Mutations in an antibody Fv against an archaeal SCP2 domain

The target is an SCP2 domain-containing protein from Archaea. The site is a largely helical surface where exposed hydrophobic side chains lie among polar ones, next to a loop carrying an aspartate.

Target sequence: MGSRDVLASIVEKVNSSGIGEKELSGFNKTFQFKVSDASPFYVKIENGKVSLNDGEAQSPSATISATDALLTDLFNGKVDAVAAFMQGKLRVSGDIFSAQKLTSIVGKYRK

Starting Fv: VH: QVQLVQSGAEVKKPGSSVKVSCKASGGTFIYVYVHWVRQAPGQGLEWIGRIDLNFGETNYNQKFKGRATITADKSTSTAYMELSSLRSEDTAVYYCARFEFDFRTASLYWGQGTLVTVSS VL: QIQLTQSPSSLSASVGDRVTITCSASSSVYSVYWYQQKPGKAPKAWIYYTNILASGVPSRFSGSGSGTDYTLTISSLQPEDFATYYCQQSYYLPYTFGGGTKVEIK

This is the structural model for those sequences.
Amino acid sequence: MGSRDVLASIVEKVNSSGIGEKELSGFNKTFQFKVSDASPFYVKIENGKVSLNDGEAQSPSATISATDALLTDLFNGKVDAVAAFMQGKLRVSGDIFSAQKLTSIVGKYRK
Amino acid sequence: QVQLVQSGAEVKKPGSSVKVSCKASGGTFIYVYVHWVRQAPGQGLEWIGRIDLNFGETNYNQKFKGRATITADKSTSTAYMELSSLRSEDTAVYYCARFEFDFRTASLYWGQGTLVTVSS
Amino acid sequence: QIQLTQSPSSLSASVGDRVTITCSASSSVYSVYWYQQKPGKAPKAWIYYTNILASGVPSRFSGSGSGTDYTLTISSLQPEDFATYYCQQSYYLPYTFGGGTKVEIK
Repeated sequence: MGSRDVLASIVEKVNSSGIGEKELSGFNKTFQFKVSDASPFYVKIENGKVSLNDGEAQSPSATISATDALLTDLFNGKVDAVAAFMQGKLRVSGDIFSAQKLTSIVGKYRK
Repeated sequence: QVQLVQSGAEVKKPGSSVKVSCKASGGTFIYVYVHWVRQAPGQGLEWIGRIDLNFGETNYNQKFKGRATITADKSTSTAYMELSSLRSEDTAVYYCARFEFDFRTASLYWGQGTLVTVSS
Repeated sequence: QIQLTQSPSSLSASVGDRVTITCSASSSVYSVYWYQQKPGKAPKAWIYYTNILASGVPSRFSGSGSGTDYTLTISSLQPEDFATYYCQQSYYLPYTFGGGTKVEIK
């Protein structure tokens, strides 16, 4: 199961929670994932809802670049994001603070 | 320099709970984690868990999940660790450790430790 | 979880000796932290990210390694270096520590 599938499961939990809609109100951001060994995808958070989309977004808020395996481990909570960033295995450009909030959302709703 | 001051030593009975505090002074880094680590007498270090002070995310060592609760109050720069259903093997010095990171440098500061003794 | 094995568990050496402590991980961890702990005291951050000395750490200390194998070296042991040294990995969750290496002065 690749990183997109793991994230899709988390996104479904966020959308079905009811609490996520309120917590995400006013947090309107798009996060592009550039996966070195798989197809790109992006997450759009808008009006309290989260969508997962294939391909490349127009004007993403932040771009996250990594291997599929690393993203899978990050989404499953197996690897520390700061450590991966410091080692150059996870690259983030654009709105890094918003990307950190995405990490917190993923952590809250993962299984 | 960041200084961490922990609450005082405690003596507890089996089955009870303990809540240890860790107050920070100083520090201005963008990302802050507070970790909790314990050391049983004559033994090594064991990671309990952490809290991200920016967004409130917690991670726990599975050994302690269900018994450990880590919280923080940003307005007082204080983190807390509560351990429930205490047993004699929970007797240890409990440390907080504050990790600060600003994308260029990292710093890690330790509190003085809080001895928790669990005995009947 | 990642197991860290420190070797030796204890050692005795004379002032001026070169001391090397090893930390071996059960899987690649990319970097380790090192801590110094004196009896009755909290640990202190000593080396970050394998080879970056914490503020105030004397230059006789160095760290190296990659993958699964890491070392802490004291080039010329001093009396104040008597302590237990712990390695820690922070790449994988849960974080784990080595069992410690007690350095004693002969």

All structures and binding effects here are computed predictions, with no experimental measurement behind them. The prefixes H: and L: mark the antibody's heavy and light chains, and residues without a prefix belong to the target. Numbering runs sequentially along each chain. Each mutant is compared with the parent sequence, the best design up to that point, and only mutations that improve on it are carried forward.

We begin with asparagine in place of H:Arg50, a CDR-H2 residue that forms a salt bridge with Asp80. Predicted affinity falls sharply, and no reliable complex emerges. Asparagine is neutral and probably too short to reach the carboxylate.

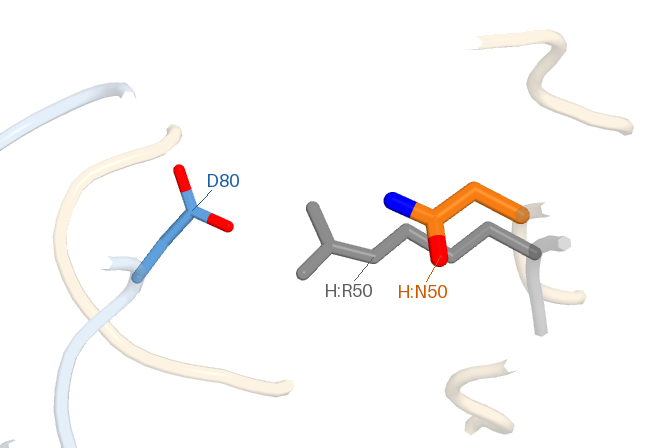
Asparagine in place of H:Arg50, with the old side chain gray, the new one orange and target Asp80 blue. Dashes in these pictures mark polar contacts in a single prediction; the text follows the consensus of the predictions, so the two can differ.

In CDR-H3, isoleucine goes in place of H:Phe99, which only grazes Val82. The fall in predicted affinity is large, and the binding mode becomes uncertain. So slight a contact hardly explains this; the ring may support the loop's shape.

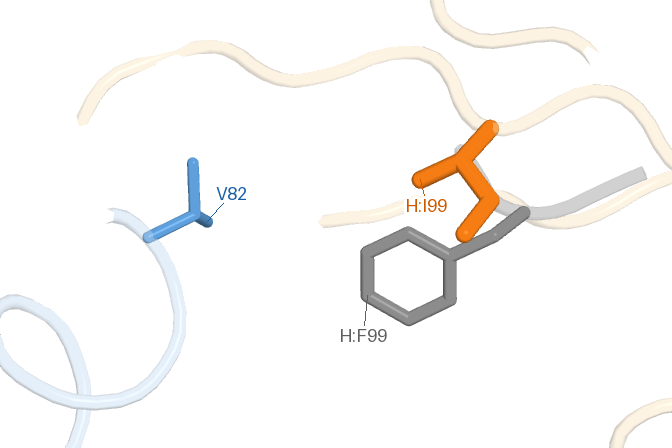
Isoleucine in place of H:Phe99, beside Val82.

Further along that loop, tyrosine in place of H:Phe103 alters a ring that rests against Phe85 and Ile96. Predicted affinity falls steeply, with no dependable docking. The added hydroxyl may be costly to bury in this greasy patch.

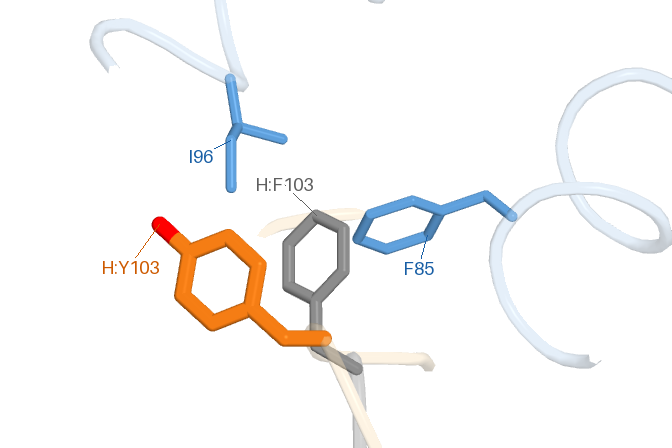
Tyrosine in place of H:Phe103, with Phe85 and Ile96.

The next mutant combines tryptophan in place of H:Asp52 in CDR-H2 with leucine in place of L:Ser90 in CDR-L3. The aspartate lightly touches Gln100, and the serine brushes Asp80 and Ala83. Predicted affinity falls a long way, and the pose is unresolved. Either larger side chain could crowd the interface, but their effects cannot be separated.

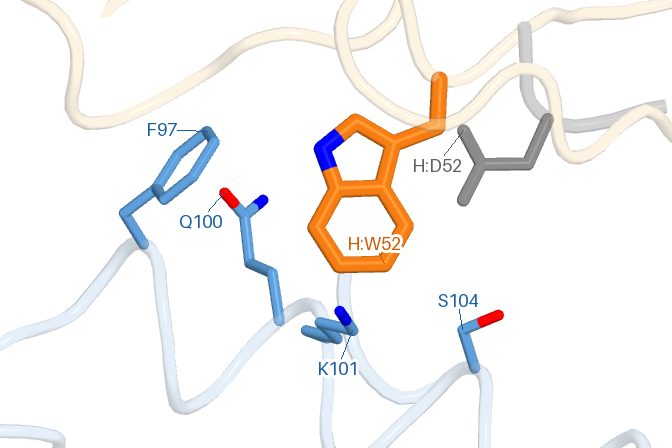
Tryptophan in place of H:Asp52, with Phe97, Gln100, Lys101 and Ser104.

Another pair puts leucine in place of H:Phe29 in CDR-H1 and lysine in place of H:Arg104 in CDR-H3. Neither original residue contacts the target consistently. Predicted affinity rises, and both mutations enter the parent sequence. H:Lys104 just reaches Met86, H:Leu29 makes no lasting contact, and H:Tyr31 and H:Phe99 gain packing against Val82. The loops may settle better, though neither mutation can take the credit alone.

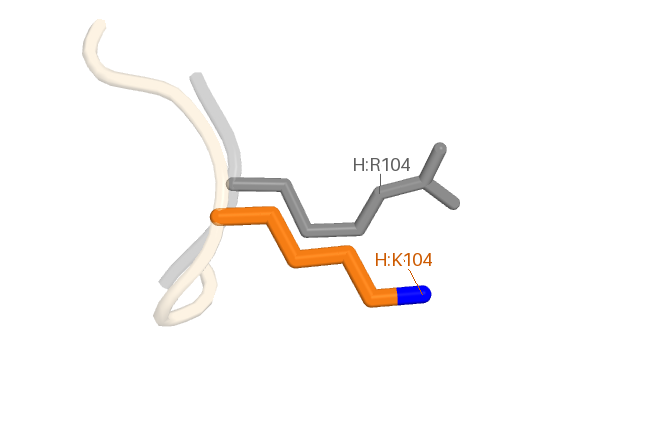
Lysine in place of H:Arg104, with no target residue near enough to draw.

Glutamine in place of L:Leu93 changes a CDR-L3 residue whose backbone hydrogen-bonds to the backbone of Lys78. Predicted affinity falls heavily, leaving no trustworthy pose. That bond needs no particular side chain, so leucine may help hold the loop in position.

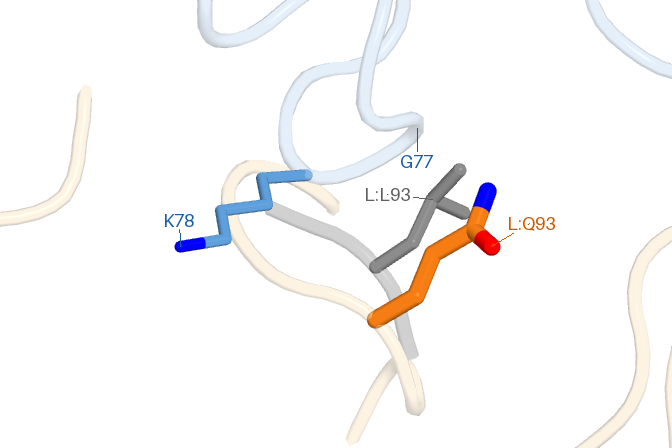
Glutamine in place of L:Leu93, laid onto the earlier design's pose near Gly77 and Lys78.

Nearby comes arginine in place of L:Tyr91, which lies against Val79, Ala83, Ala84, Gln87 and Lys89 and shares a main-chain hydrogen bond with Asp80. There is a large fall in predicted affinity, and the Fv cannot be placed with confidence. A flexible cation is probably a poor cover for this partly nonpolar surface, especially beside Lys89.

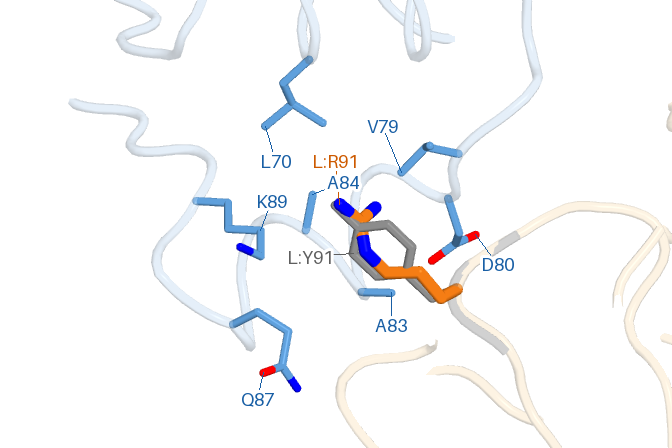
Arginine in place of L:Tyr91, laid onto the earlier design's pose with Val79, Asp80, Ala83, Ala84, Gln87 and Lys89.

Serine in place of H:Phe55 replaces a CDR-H2 ring spanning Phe97, Gln100, Lys101 and Ser104. Predicted affinity falls sharply. Serine keeps only Ser104, and contacts gained by H:Tyr33 and H:Phe103 apparently cannot make up for the lost coverage of the helix.

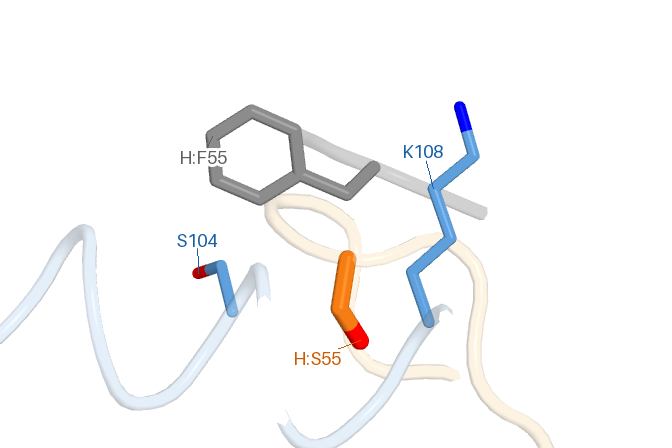
Serine in place of H:Phe55 near Ser104 and Lys108, with the old binder laid onto the new pose.

Back in CDR-L3, tryptophan goes in place of L:Leu93, the backbone partner of Lys78. Predicted affinity falls, though less than with glutamine. Tryptophan preserves the bond and adds packing against Val79 and Asp80, while L:Tyr30 loses Gln87. The position seems to prefer a hydrophobic residue of moderate size.

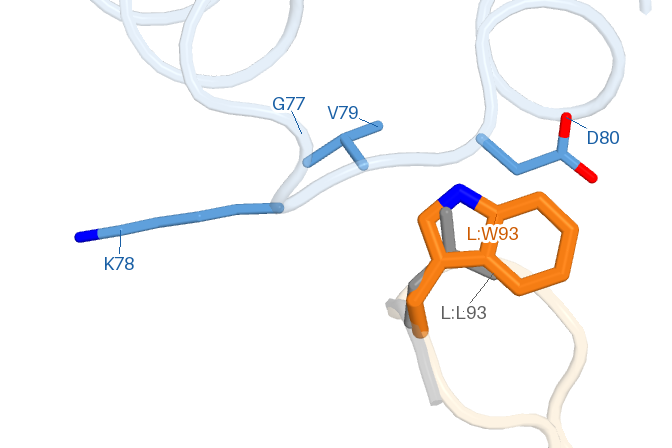
Tryptophan in place of L:Leu93, with Gly77, Lys78, Val79 and Asp80.

With phenylalanine in place of H:Ile30, a CDR-H1 residue that skims Phe97 and Gln100, predicted affinity falls. The ring finds no persistent contact, so its bulk may simply fit the loop less well.

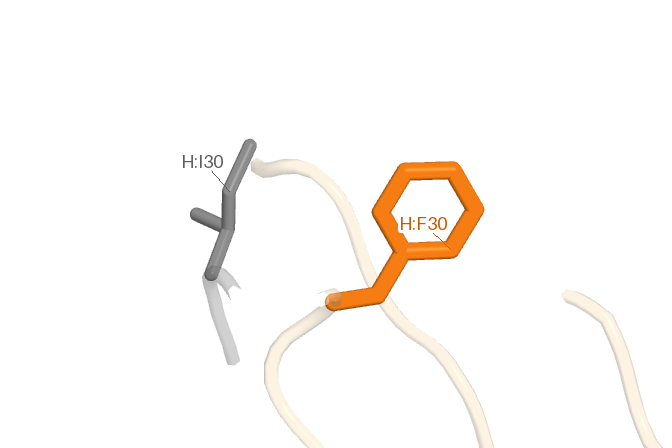
Phenylalanine in place of H:Ile30, with no target residue near enough to draw.

Glutamine in place of H:Glu57 neutralizes a CDR-H2 side chain lying against Ser104 and Gly107. Predicted affinity is essentially unchanged, and the parent sequence keeps glutamate. Glutamine still meets Ser104, suggesting that neither the charge nor the Gly107 contact contributes much.

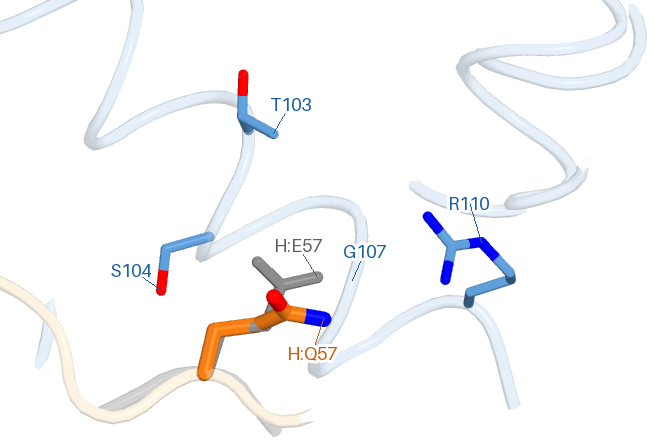
Glutamine in place of H:Glu57, with Thr103, Ser104, Gly107 and Arg110.

A double mutant has tyrosine in place of H:Asn54 in CDR-H2 and valine in place of H:Phe101 in CDR-H3. The asparagine grazes Phe97 and Gln100, while the phenylalanine nestles against Val82, Phe85 and Met86. Predicted affinity falls greatly, and no convincing complex forms. Shrinking that central ring is a plausible cause, but the tyrosine could also contribute.

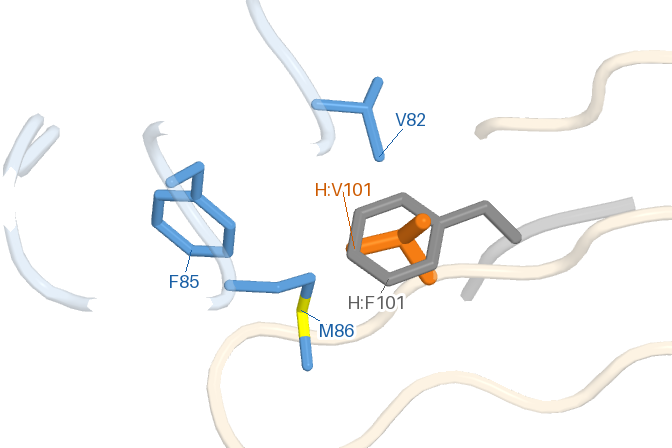
Valine in place of H:Phe101, with Val82, Phe85 and Met86.

Lysine in place of H:Arg50 offers Asp80 a different positively charged partner. Predicted affinity falls steeply, even though the salt bridge persists and H:Tyr33 gains contact with Val82. Taken with the asparagine mutant, this suggests that arginine's reach and flat, hydrogen-bonding guanidinium matter beyond its charge.

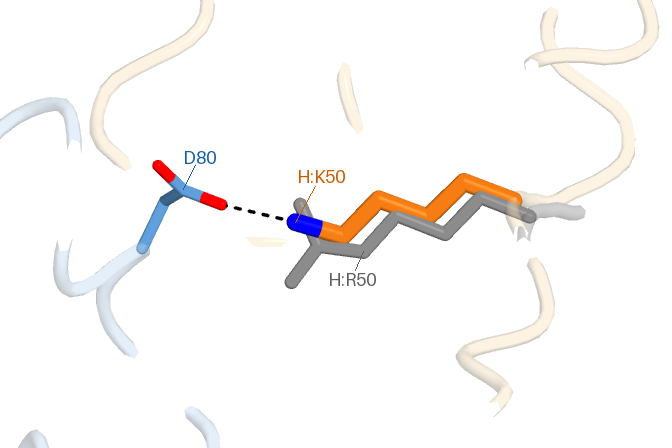
Lysine in place of H:Arg50, beside Asp80.

Glycine in place of H:Glu57 removes the side chain that meets Ser104 and Gly107. Predicted affinity rises, and glycine joins the parent sequence. Its backbone now hydrogen-bonds to Ser104, although a bond from L:Ser31 to Gln87 is lost. Since glutamine made little difference, the benefit likely comes from closer approach or backbone freedom more than from removing the charge.

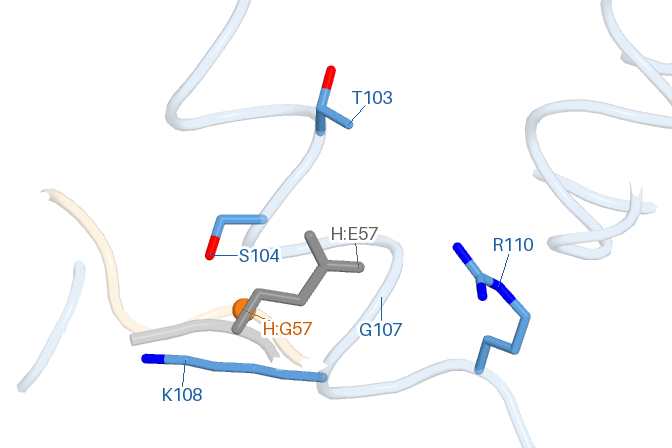
Glycine in place of H:Glu57, with Thr103, Ser104, Gly107, Lys108 and Arg110.

Two residues along, proline goes in place of H:Asn59, which has a marginal contact with Arg110. The result is a large fall in predicted affinity. Proline makes no stable contact, and despite gains elsewhere, H:Phe99 loses Val82 and H:Phe101 loses Phe85 and Met86. A distorted CDR-H2 backbone may shift how the whole Fv sits.

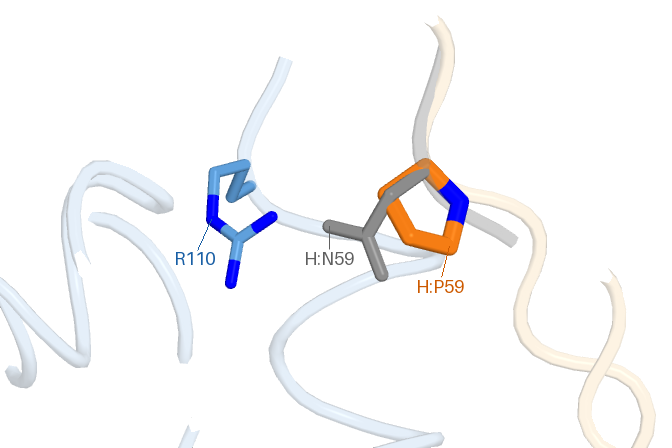
Proline in place of H:Asn59, near Arg110.

Threonine in place of H:Asp52 changes a residue that now hydrogen-bonds to Gln100. Predicted affinity falls. Threonine only brushes Gln100 and Ser104, and L:Tyr91 loses Lys89 while H:Tyr33 gains Val82. The missing hydrogen bond is the simplest explanation.

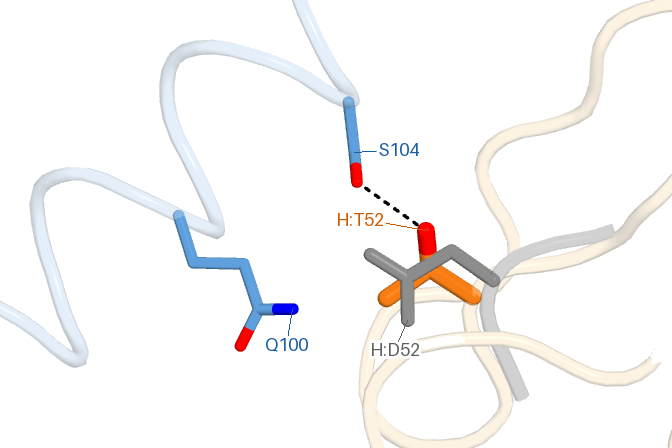
Threonine in place of H:Asp52, with Gln100 and Ser104.

In CDR-L1, aspartate goes in place of L:Tyr30, whose ring leans on Gln87 and Lys89. Here predicted affinity falls, although aspartate keeps the Gln87 contact and forms a salt bridge with Lys89, and L:Ser31 regains its bond to Gln87. The ion pair may repay too little of its desolvation cost to replace aromatic packing.

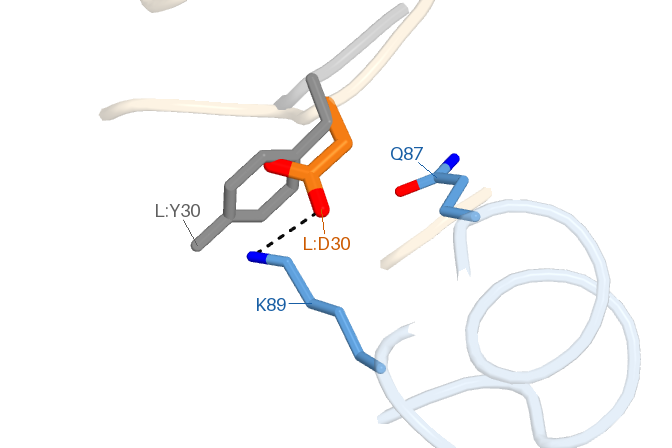
Aspartate in place of L:Tyr30, with Gln87 and Lys89.

In CDR-H1, isoleucine goes in place of H:Tyr31, which contacts Phe97 and Gln100. A rise in predicted affinity follows, and the mutation is kept. Isoleucine retains Gln100 and trades Phe97 for Val82, where a compact, branched hydrophobe probably fits more snugly.

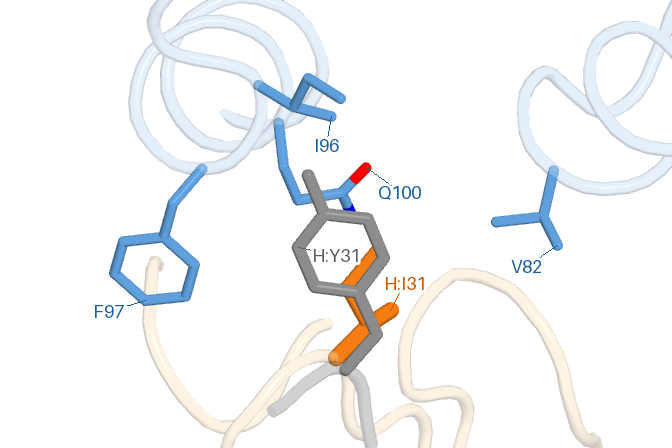
Isoleucine in place of H:Tyr31, with Val82, Ile96, Phe97 and Gln100.

The best design of the series carries H:Leu29, H:Ile31, H:Gly57 and H:Lys104. Its predicted affinity is far above that of the starting Fv, and its interface is modelled with confidence.

Final Fv: VH: QVQLVQSGAEVKKPGSSVKVSCKASGGTLIIVYVHWVRQAPGQGLEWIGRIDLNFGGTNYNQKFKGRATITADKSTSTAYMELSSLRSEDTAVYYCARFEFDFKTASLYWGQGTLVTVSS VL: QIQLTQSPSSLSASVGDRVTITCSASSSVYSVYWYQQKPGKAPKAWIYYTNILASGVPSRFSGSGSGTDYTLTISSLQPEDFATYYCQQSYYLPYTFGGGTKVEIK

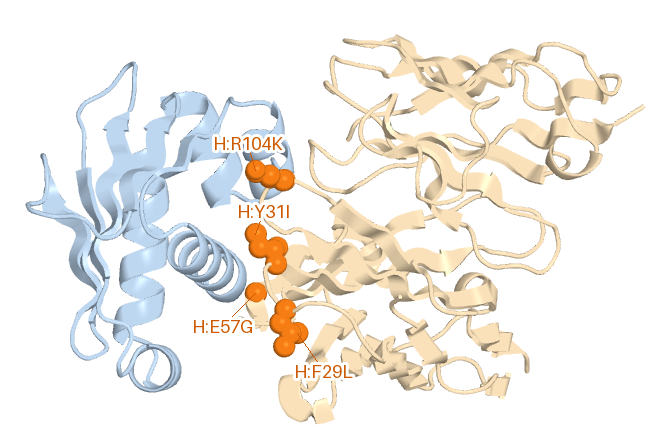
The final complex, with the target pale blue, the binder pale orange and side chains that differ from the start as orange spheres.

For this target, the predictions favor a nonpolar center, with H:Phe99, H:Phe101 and H:Phe103 covering Val82, Phe85, Met86 and Ile96, and the compact H:Ile31 alongside. Asp80 is best met by arginine at H:50, accompanied by a hydrogen bond from L:Tyr95 and by the backbone bonds of L:Tyr91 and L:Leu93 to the same target loop. Along the helix bearing Gln100 and Ser104, the preferred set is a broad ring at H:55, a hydrogen-bonding aspartate at H:52 and glycine at H:57. Around Gln87 and Lys89, tyrosines at L:30 and L:91 do better than the charged residues tried.

The predictions argue against adding polarity to the hydrophobic center, shrinking H:Phe55 or H:Phe99, enlarging H:Ile30 or L:Leu93, making L:Leu93 polar, and putting proline at H:59. They also suggest that keeping or adding a salt bridge is not enough when the side chain's shape suits the site less well.